Client: The target is an ABM domain-containing protein from Lactobacillales: MKIMPITVNILYSGTGTNAQDFANEMMSTGVVSQIRQESGNLRYNYFTDMEDNQSVLLIDEWTDQAAIDDHHKSDMMTTIAELRIKYHLKMQVTRYVRDEK

My starting minibinder has 85 residues: SKIEEAYLAEHYYKRLAYDPELFKKIVENIVDGAGIEATDELKGDYEDILKLYGVYDLDKDEELVKLMMKIDEFFKKYGLWEYMY

This is the structural model for those sequences.
């Protein structure tokens, strides 16, 4: 069976500083650190947009779909959901796999 | 059964099965935040699950699993699973 890492981009957007405040709270409360310790997590980073200060991009990467499934089933998902609710964010999700030859 | 055992080991849908207010908040957040259309079918299925919270005895594993399965089916049917990262 071939293992193909999956990269996920989530574009969060909100009013004012809400998207940045969400990302800062995800980091400051230790949620990001806990996610990075999940066995199948390869990456979990927030980035700002140089031209849109009301958006924050999450890039997360997982070893395979099973790692994503484990993340979805974890108790942390309710904590993440509560933070998303607190900041009233819009979200766009795109999944990618590496170009394999 | 093996299906029941898999659901009983699951944490997220179990939390939602025990907490209908959390279920409501999460569903509303994803539907609004992702711009998912709240069709009559979605609203109907959503309300049907809310009624089940008053019906099942969650001290019985079989009934807890039935509610968890309904929540899982709802998340998958309307694409809510795809926004859980």
């Amino acid at each position: 069976m071939k293992i193909m890492p999956i990269t996920v981009n989530i574009l969060y957007s909100g009013t004012g500083t809400n998207a940045q405040d969400f990302a800062n709270e995800m980091m400051s409360t230790g949620v990001v650190s806990q996610i990075r310790q999940e066995s199948g997590n390869l990456r979990y980073n927030y980035f700002t947009d140089m031209e849109d200060n009301q958006s924050v991009l999450l890039i997360d990467e997982w070893t395979d779909q099973a790692a994503i499934d484990d993340h979805h089933k974890s108790d942390m998902m309710t904590t993440i959901a509560e933070l998303r609710i607190k900041y009233h964010l819009k979200m766009q999700v795109t999944r990618y796999v590496r170009d394999e030859k | 059964s093996k299906i029941e055992e898999a659901y009983l080991a699951e944490h997220y849908y179990k939390r939602l099965a025990y907490d209908p207010e959390l279920f409501k908040k999460i569903v509303e957040n994803i539907v609004d935040g992702a711009g998912i259309e709240a069709t009559d079918e979605l609203k109907g299925d959503y309300e049907d699950i809310l009624k089940l919270y008053g019906v099942y005895d969650l001290d019985k594993d079989e009934e807890l699993v039935k509610l968890m399965m309904k929540i899982d089916e709802f998340f998958k049917k309307y694409g809510l699973w795809e926004y859980m990262y």

Where does it sit?

Consultant: Its second and third helices lie along the target's helical stretch from H72 to I85 and reach the strand at M91. Its tail tucks against target V8, I10 and I68. All structures and binding outcomes here are computed, not measured.

Client: What does Y to H at position 85 do?

Consultant: Predicted binding is improved, making this design the incumbent. The binder's last residue still packs against target V8, I10 and I68, but trades hydrogen bonds with R84 and R95 for ones with Y44 and D60. A smaller polar ring may suit this partly acidic pocket.

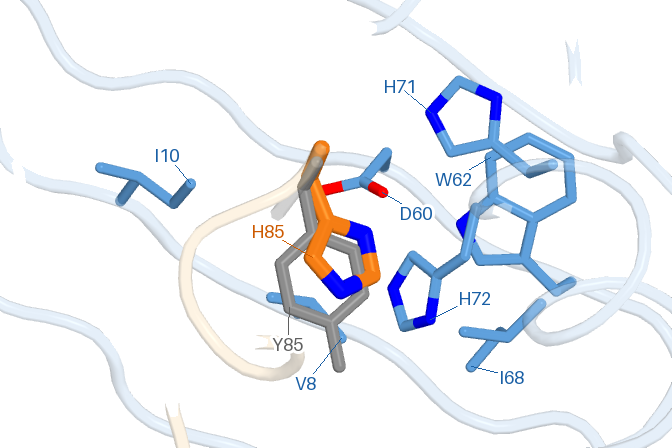
Y to H at position 85, old side chain gray and new orange, with target residues including V8, I10, D60 and I68 in blue. Each close-up shows one of several predicted models, with close polar atoms joined by dashes; the text follows the consensus of the predictions, so the two can differ.

Client: And E to W at position 10, Y to M at 12 and A to K at 34?

Consultant: Together they reduce predicted binding. Binder W10 reaches target H72, but M12 lacks the tyrosine's contact with target K73, and K34 finds no steady partner. No single substitution can be blamed.

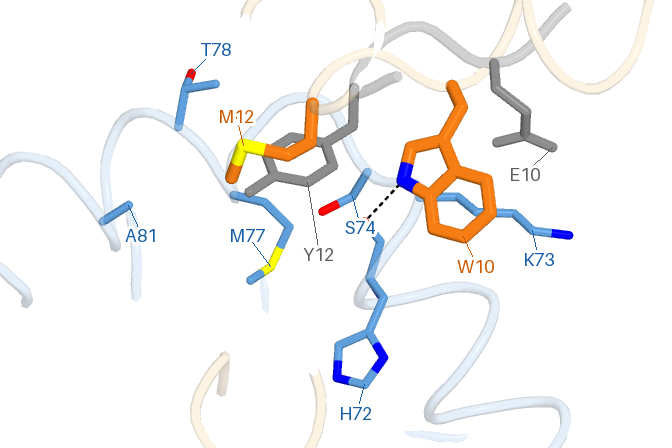
E to W at position 10 and Y to M at 12, near target H72, K73 and M77.

Client: L to Y at position 22, in the third helix?

Consultant: Predicted binding is reduced. Both side chains rest on target T78, so the contacts don't explain the loss.

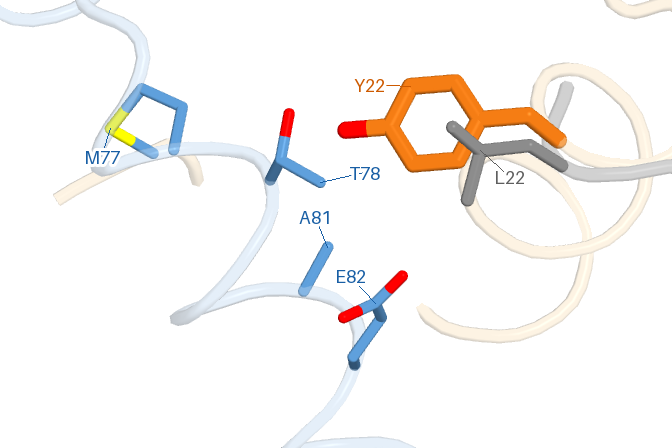
L to Y at position 22, near target T78 and E82.

Client: R to D at position 15, in the second helix?

Consultant: Predicted binding is essentially unchanged, so arginine stays. A salt bridge to target E82 disappears, while a new hydrogen bond to T78 perhaps compensates.

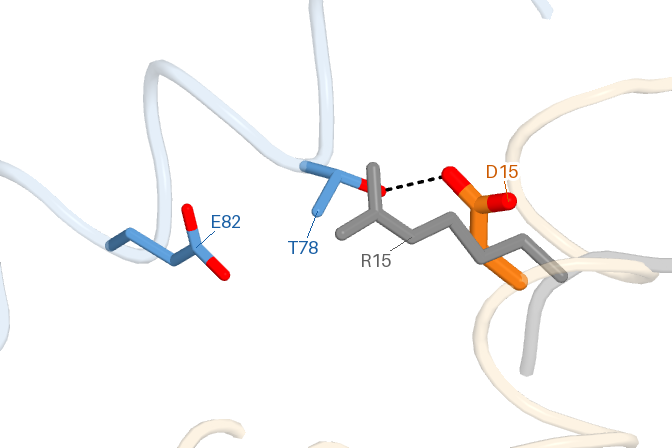
R to D at position 15, with target T78 and E82.

Client: E to M at position 4, H to L at 11 and A to G at 34?

Consultant: They leave predicted binding about the same. Binder position 11 loses its packing against target D75, though binder R15 now pairs with that acid. Positions 4 and 34 have little or no target contact either way.

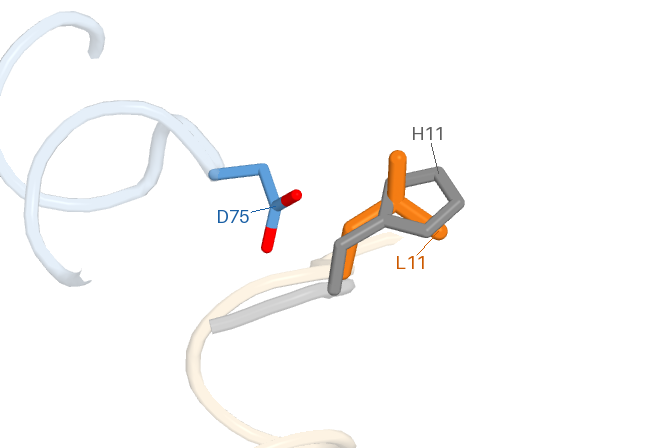
H to L at position 11, beside target D75.

Client: Y to F at position 12?

Consultant: This improves predicted binding and joins the incumbent. The ring still lies against target K73, M77 and T78, and a backbone hydrogen bond to K73 appears. Dropping the hydroxyl may let it settle better on their nonpolar portions.

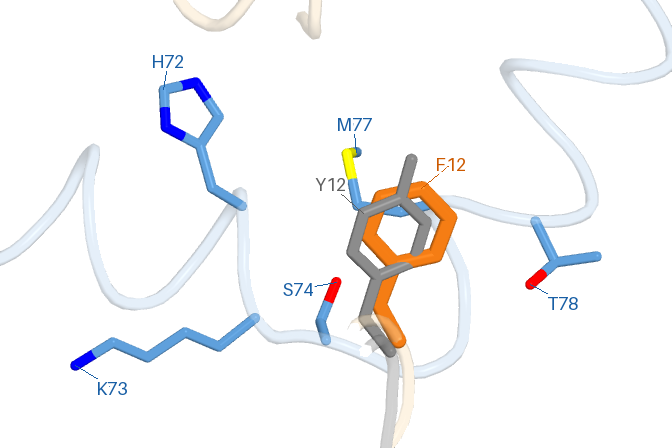
Y to F at position 12, with target K73, M77 and T78.

Client: N to H at position 29, in the third helix?

Consultant: Predicted binding is reduced. Histidine touches more of the target, including L89 and M91, but loses asparagine's hydrogen bond to the target's R84 backbone. That bond seems worth more than the added packing.

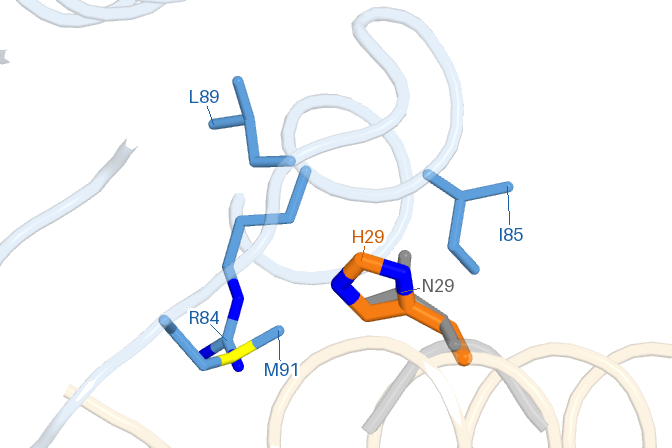
N to H at position 29, with target R84, I85, L89 and M91.

Client: L to K at position 22, W to Q at 81 and H to Y at 85?

Consultant: That design has reduced predicted binding. Binder K22 gains a salt bridge to target E82, and Q81 keeps hold of target H72, but Y85 gives up the bond to target D60. The reversion is a plausible cause, given the earlier comparison, though it isn't isolated here.

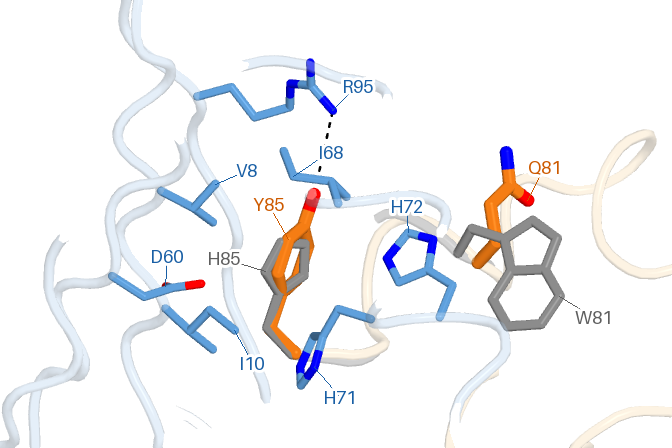
H to Y at position 85 and W to Q at 81, near target D60, H72 and R95.

Client: F to Q at position 12, Y to Q at 13 and A to E at 34?

Consultant: Predicted binding is roughly unchanged. Both rings' packing goes, as does binder G33's backbone bond to target M91. New hydrogen bonds from binder Q13 to target K73, S74 and T78 may offset those losses.

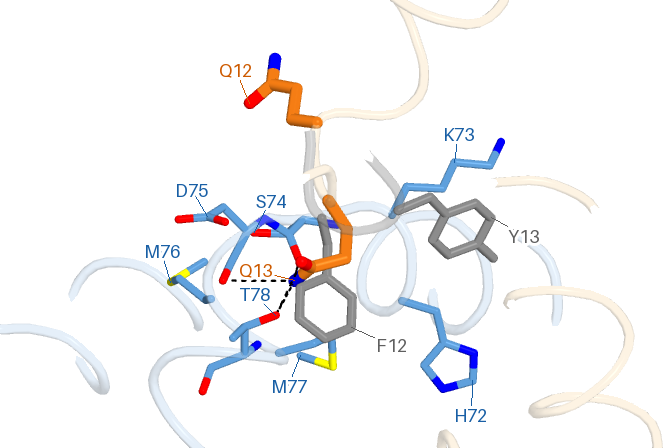
F to Q at position 12 and Y to Q at 13, with target K73, S74 and T78.

Client: Y to R at position 83, in the tail?

Consultant: It reduces predicted binding. Arginine keeps the backbone bond to target R84 and the contact with V93, but loses M91. These hydrophobic strand residues probably prefer a ring to a charge.

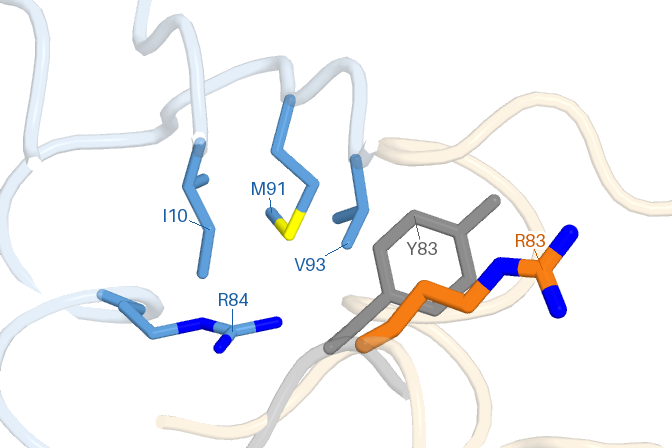
Y to R at position 83, with target R84, M91 and V93.

Client: E to L at position 10?

Consultant: Predicted binding is practically unchanged. This loop residue still leans on target K73 without its salt bridge, suggesting the charge is dispensable.

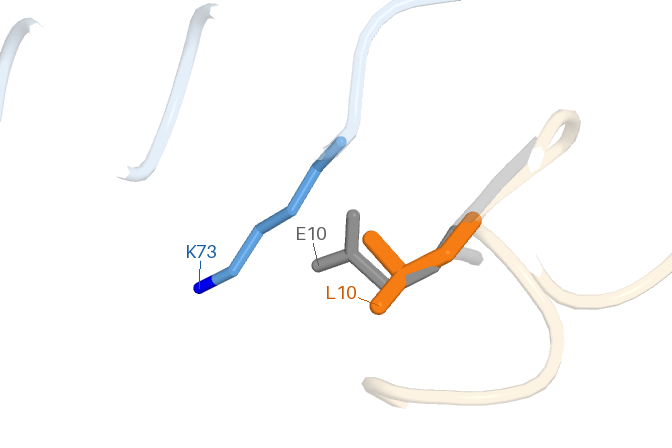
E to L at position 10, beside target K73.

Client: I to L at position 26, in the third helix?

Consultant: Predicted binding is improved, and leucine is carried forward. Either isomer contacts target A81, but now binder F12 and M84 do too. Moving the side chain's branch may let a hydrophobic cluster close around that small alanine.

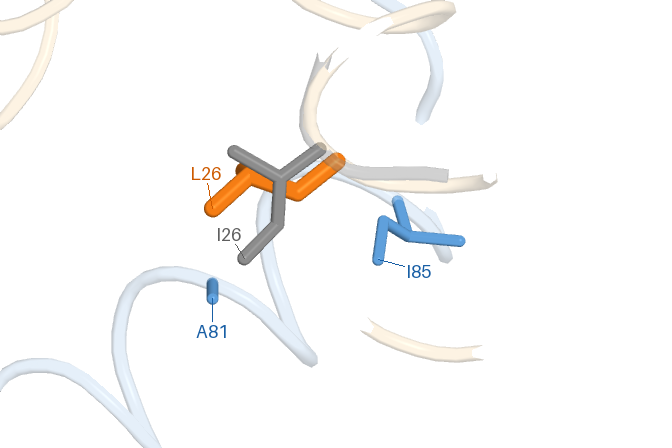
I to L at position 26, with target A81 and I85.

Client: L to M at position 22?

Consultant: Predicted binding stays about level. Leucine only grazes the target, whereas methionine rests against target E82, but some contacts elsewhere lapse, including binder F12's backbone bond.

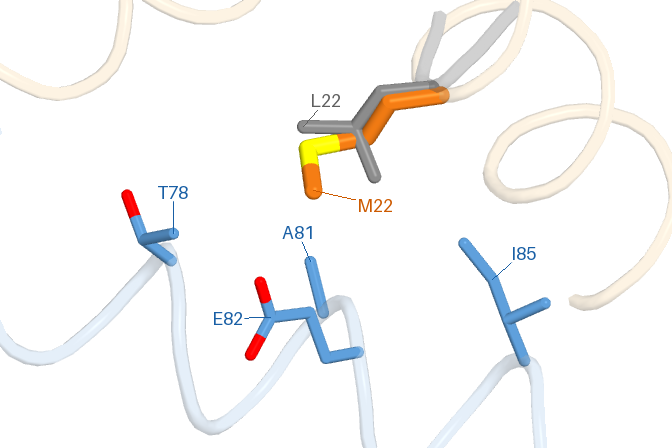
L to M at position 22, near target A81, E82 and I85.

Client: E to N at position 10, H to Q at 11 and Y to L at 13?

Consultant: Predicted binding is improved, so all three enter the incumbent. Binder N10 stays against target K73, L13 leaves the interface, and Q11 exchanges a hydrogen bond to target D75 for a backbone bond to K73. That may seat the second helix better, but the credit belongs to the group.

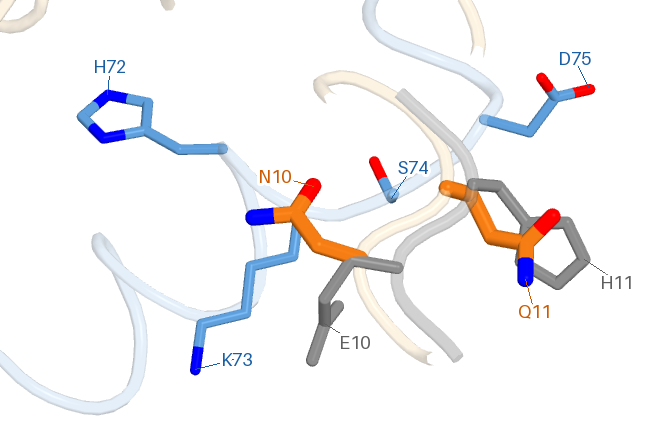
E to N at position 10 and H to Q at 11, with target K73 and D75.

Client: F to T at position 12, W to Y at 81 and M to L at 84?

Consultant: The combination reduces predicted binding. Binder Y81 retains target H72, and T12 gains hydrogen bonds to the target's backbone. However, T12 loses target T78, and neither it nor binder L84 reaches target A81. A thinner hydrophobic cluster could be responsible.

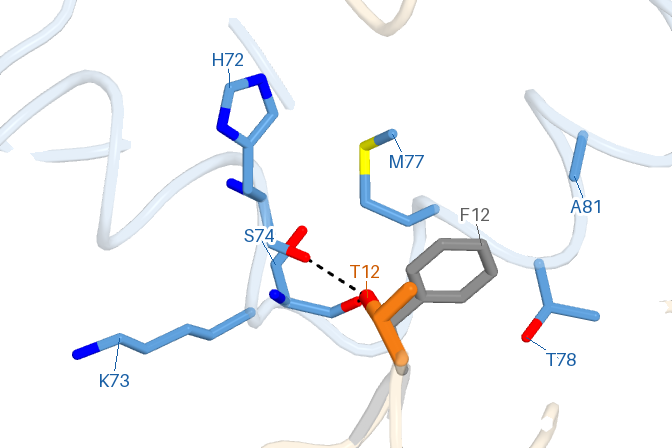
F to T at position 12, near target M77, T78 and A81.

Client: D to E at position 32, in the third helix?

Consultant: Predicted binding is effectively unchanged. The longer acid loses both the salt bridge and the hydrogen bond to target K90, so these apparently contribute little.

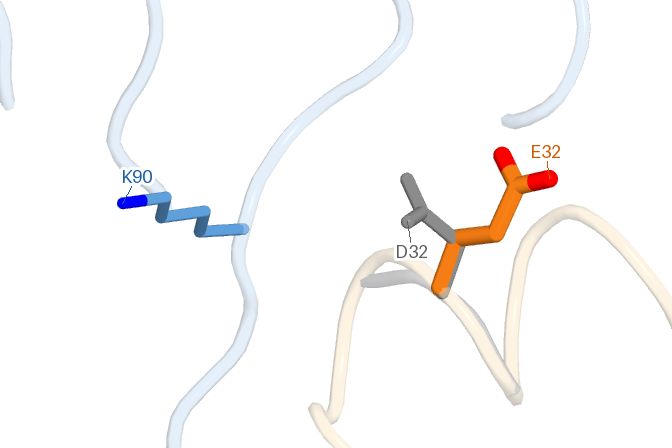
D to E at position 32, near target K90.

Client: I to M at position 30?

Consultant: This leaves predicted binding much the same. Either side chain only brushes target R84 and M91.

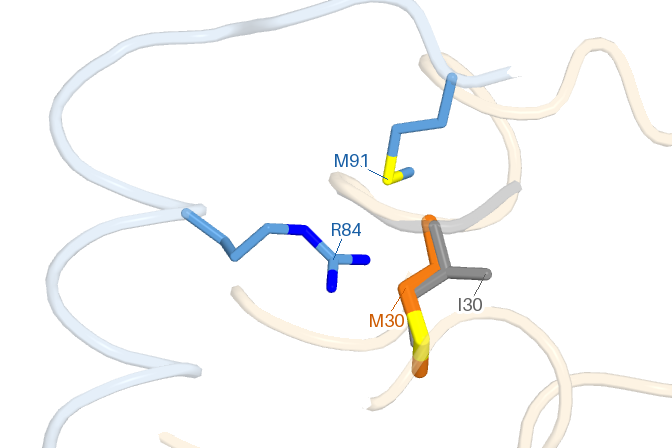
I to M at position 30, near target R84 and M91.

Client: M to L at position 84, alone?

Consultant: Predicted binding is nearly unchanged. Leucine keeps the backbone bond to target H72 and the packing against M77, while losing A81. The earlier reduction therefore probably involves the substitutions at 12 or 81.

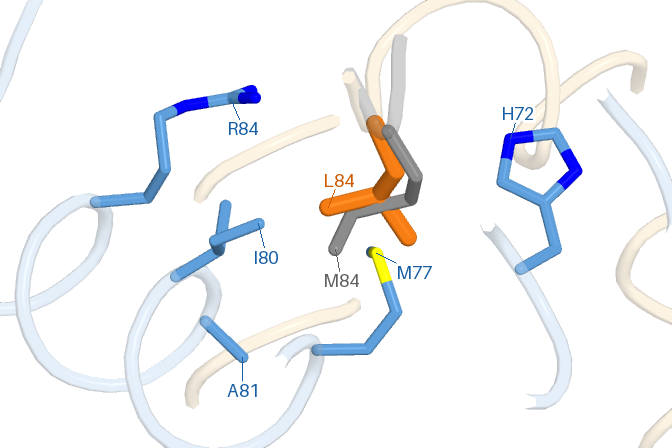
M to L at position 84, with target H72, M77 and A81.

Client: Which design is best overall?

Consultant: The incumbent, with predicted binding greatly improved over the start: SKIEEAYLANQFLKRLAYDPELFKKLVENIVDGAGIEATDELKGDYEDILKLYGVYDLDKDEELVKLMMKIDEFFKKYGLWEYMH

It carries E to N at position 10, H to Q at 11, Y to F at 12, Y to L at 13, I to L at 26 and Y to H at 85, and its interface is modelled with confidence.

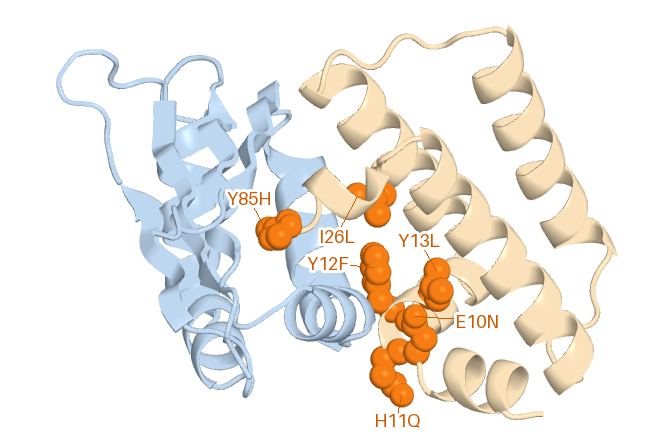
The final complex, target pale blue and binder pale orange, with side chains that differ from the start as orange spheres.

Client: So what does this target want from a binder?

Consultant: The predictions favor hydrophobic packing around target M77, T78 and A81, supplied by binder F12, L26 and methionine or leucine at 84, although one design tolerates glutamines at 12 and 13. They also favor histidine at 85 facing target D60, asparagine at 29 bonding to target R84, and an aromatic ring at 83 over target M91 and V93. Backbone hydrogen bonds from binder positions 11, 12, 33, 81 and 84 complete the modelled interface.

They disfavor tyrosine at binder position 22, histidine at 29 and arginine at 83. The salt bridges from positions 10, 15 and 32 each appear expendable, so close fit and well-placed hydrogen bonds seem to matter more here than charge pairing.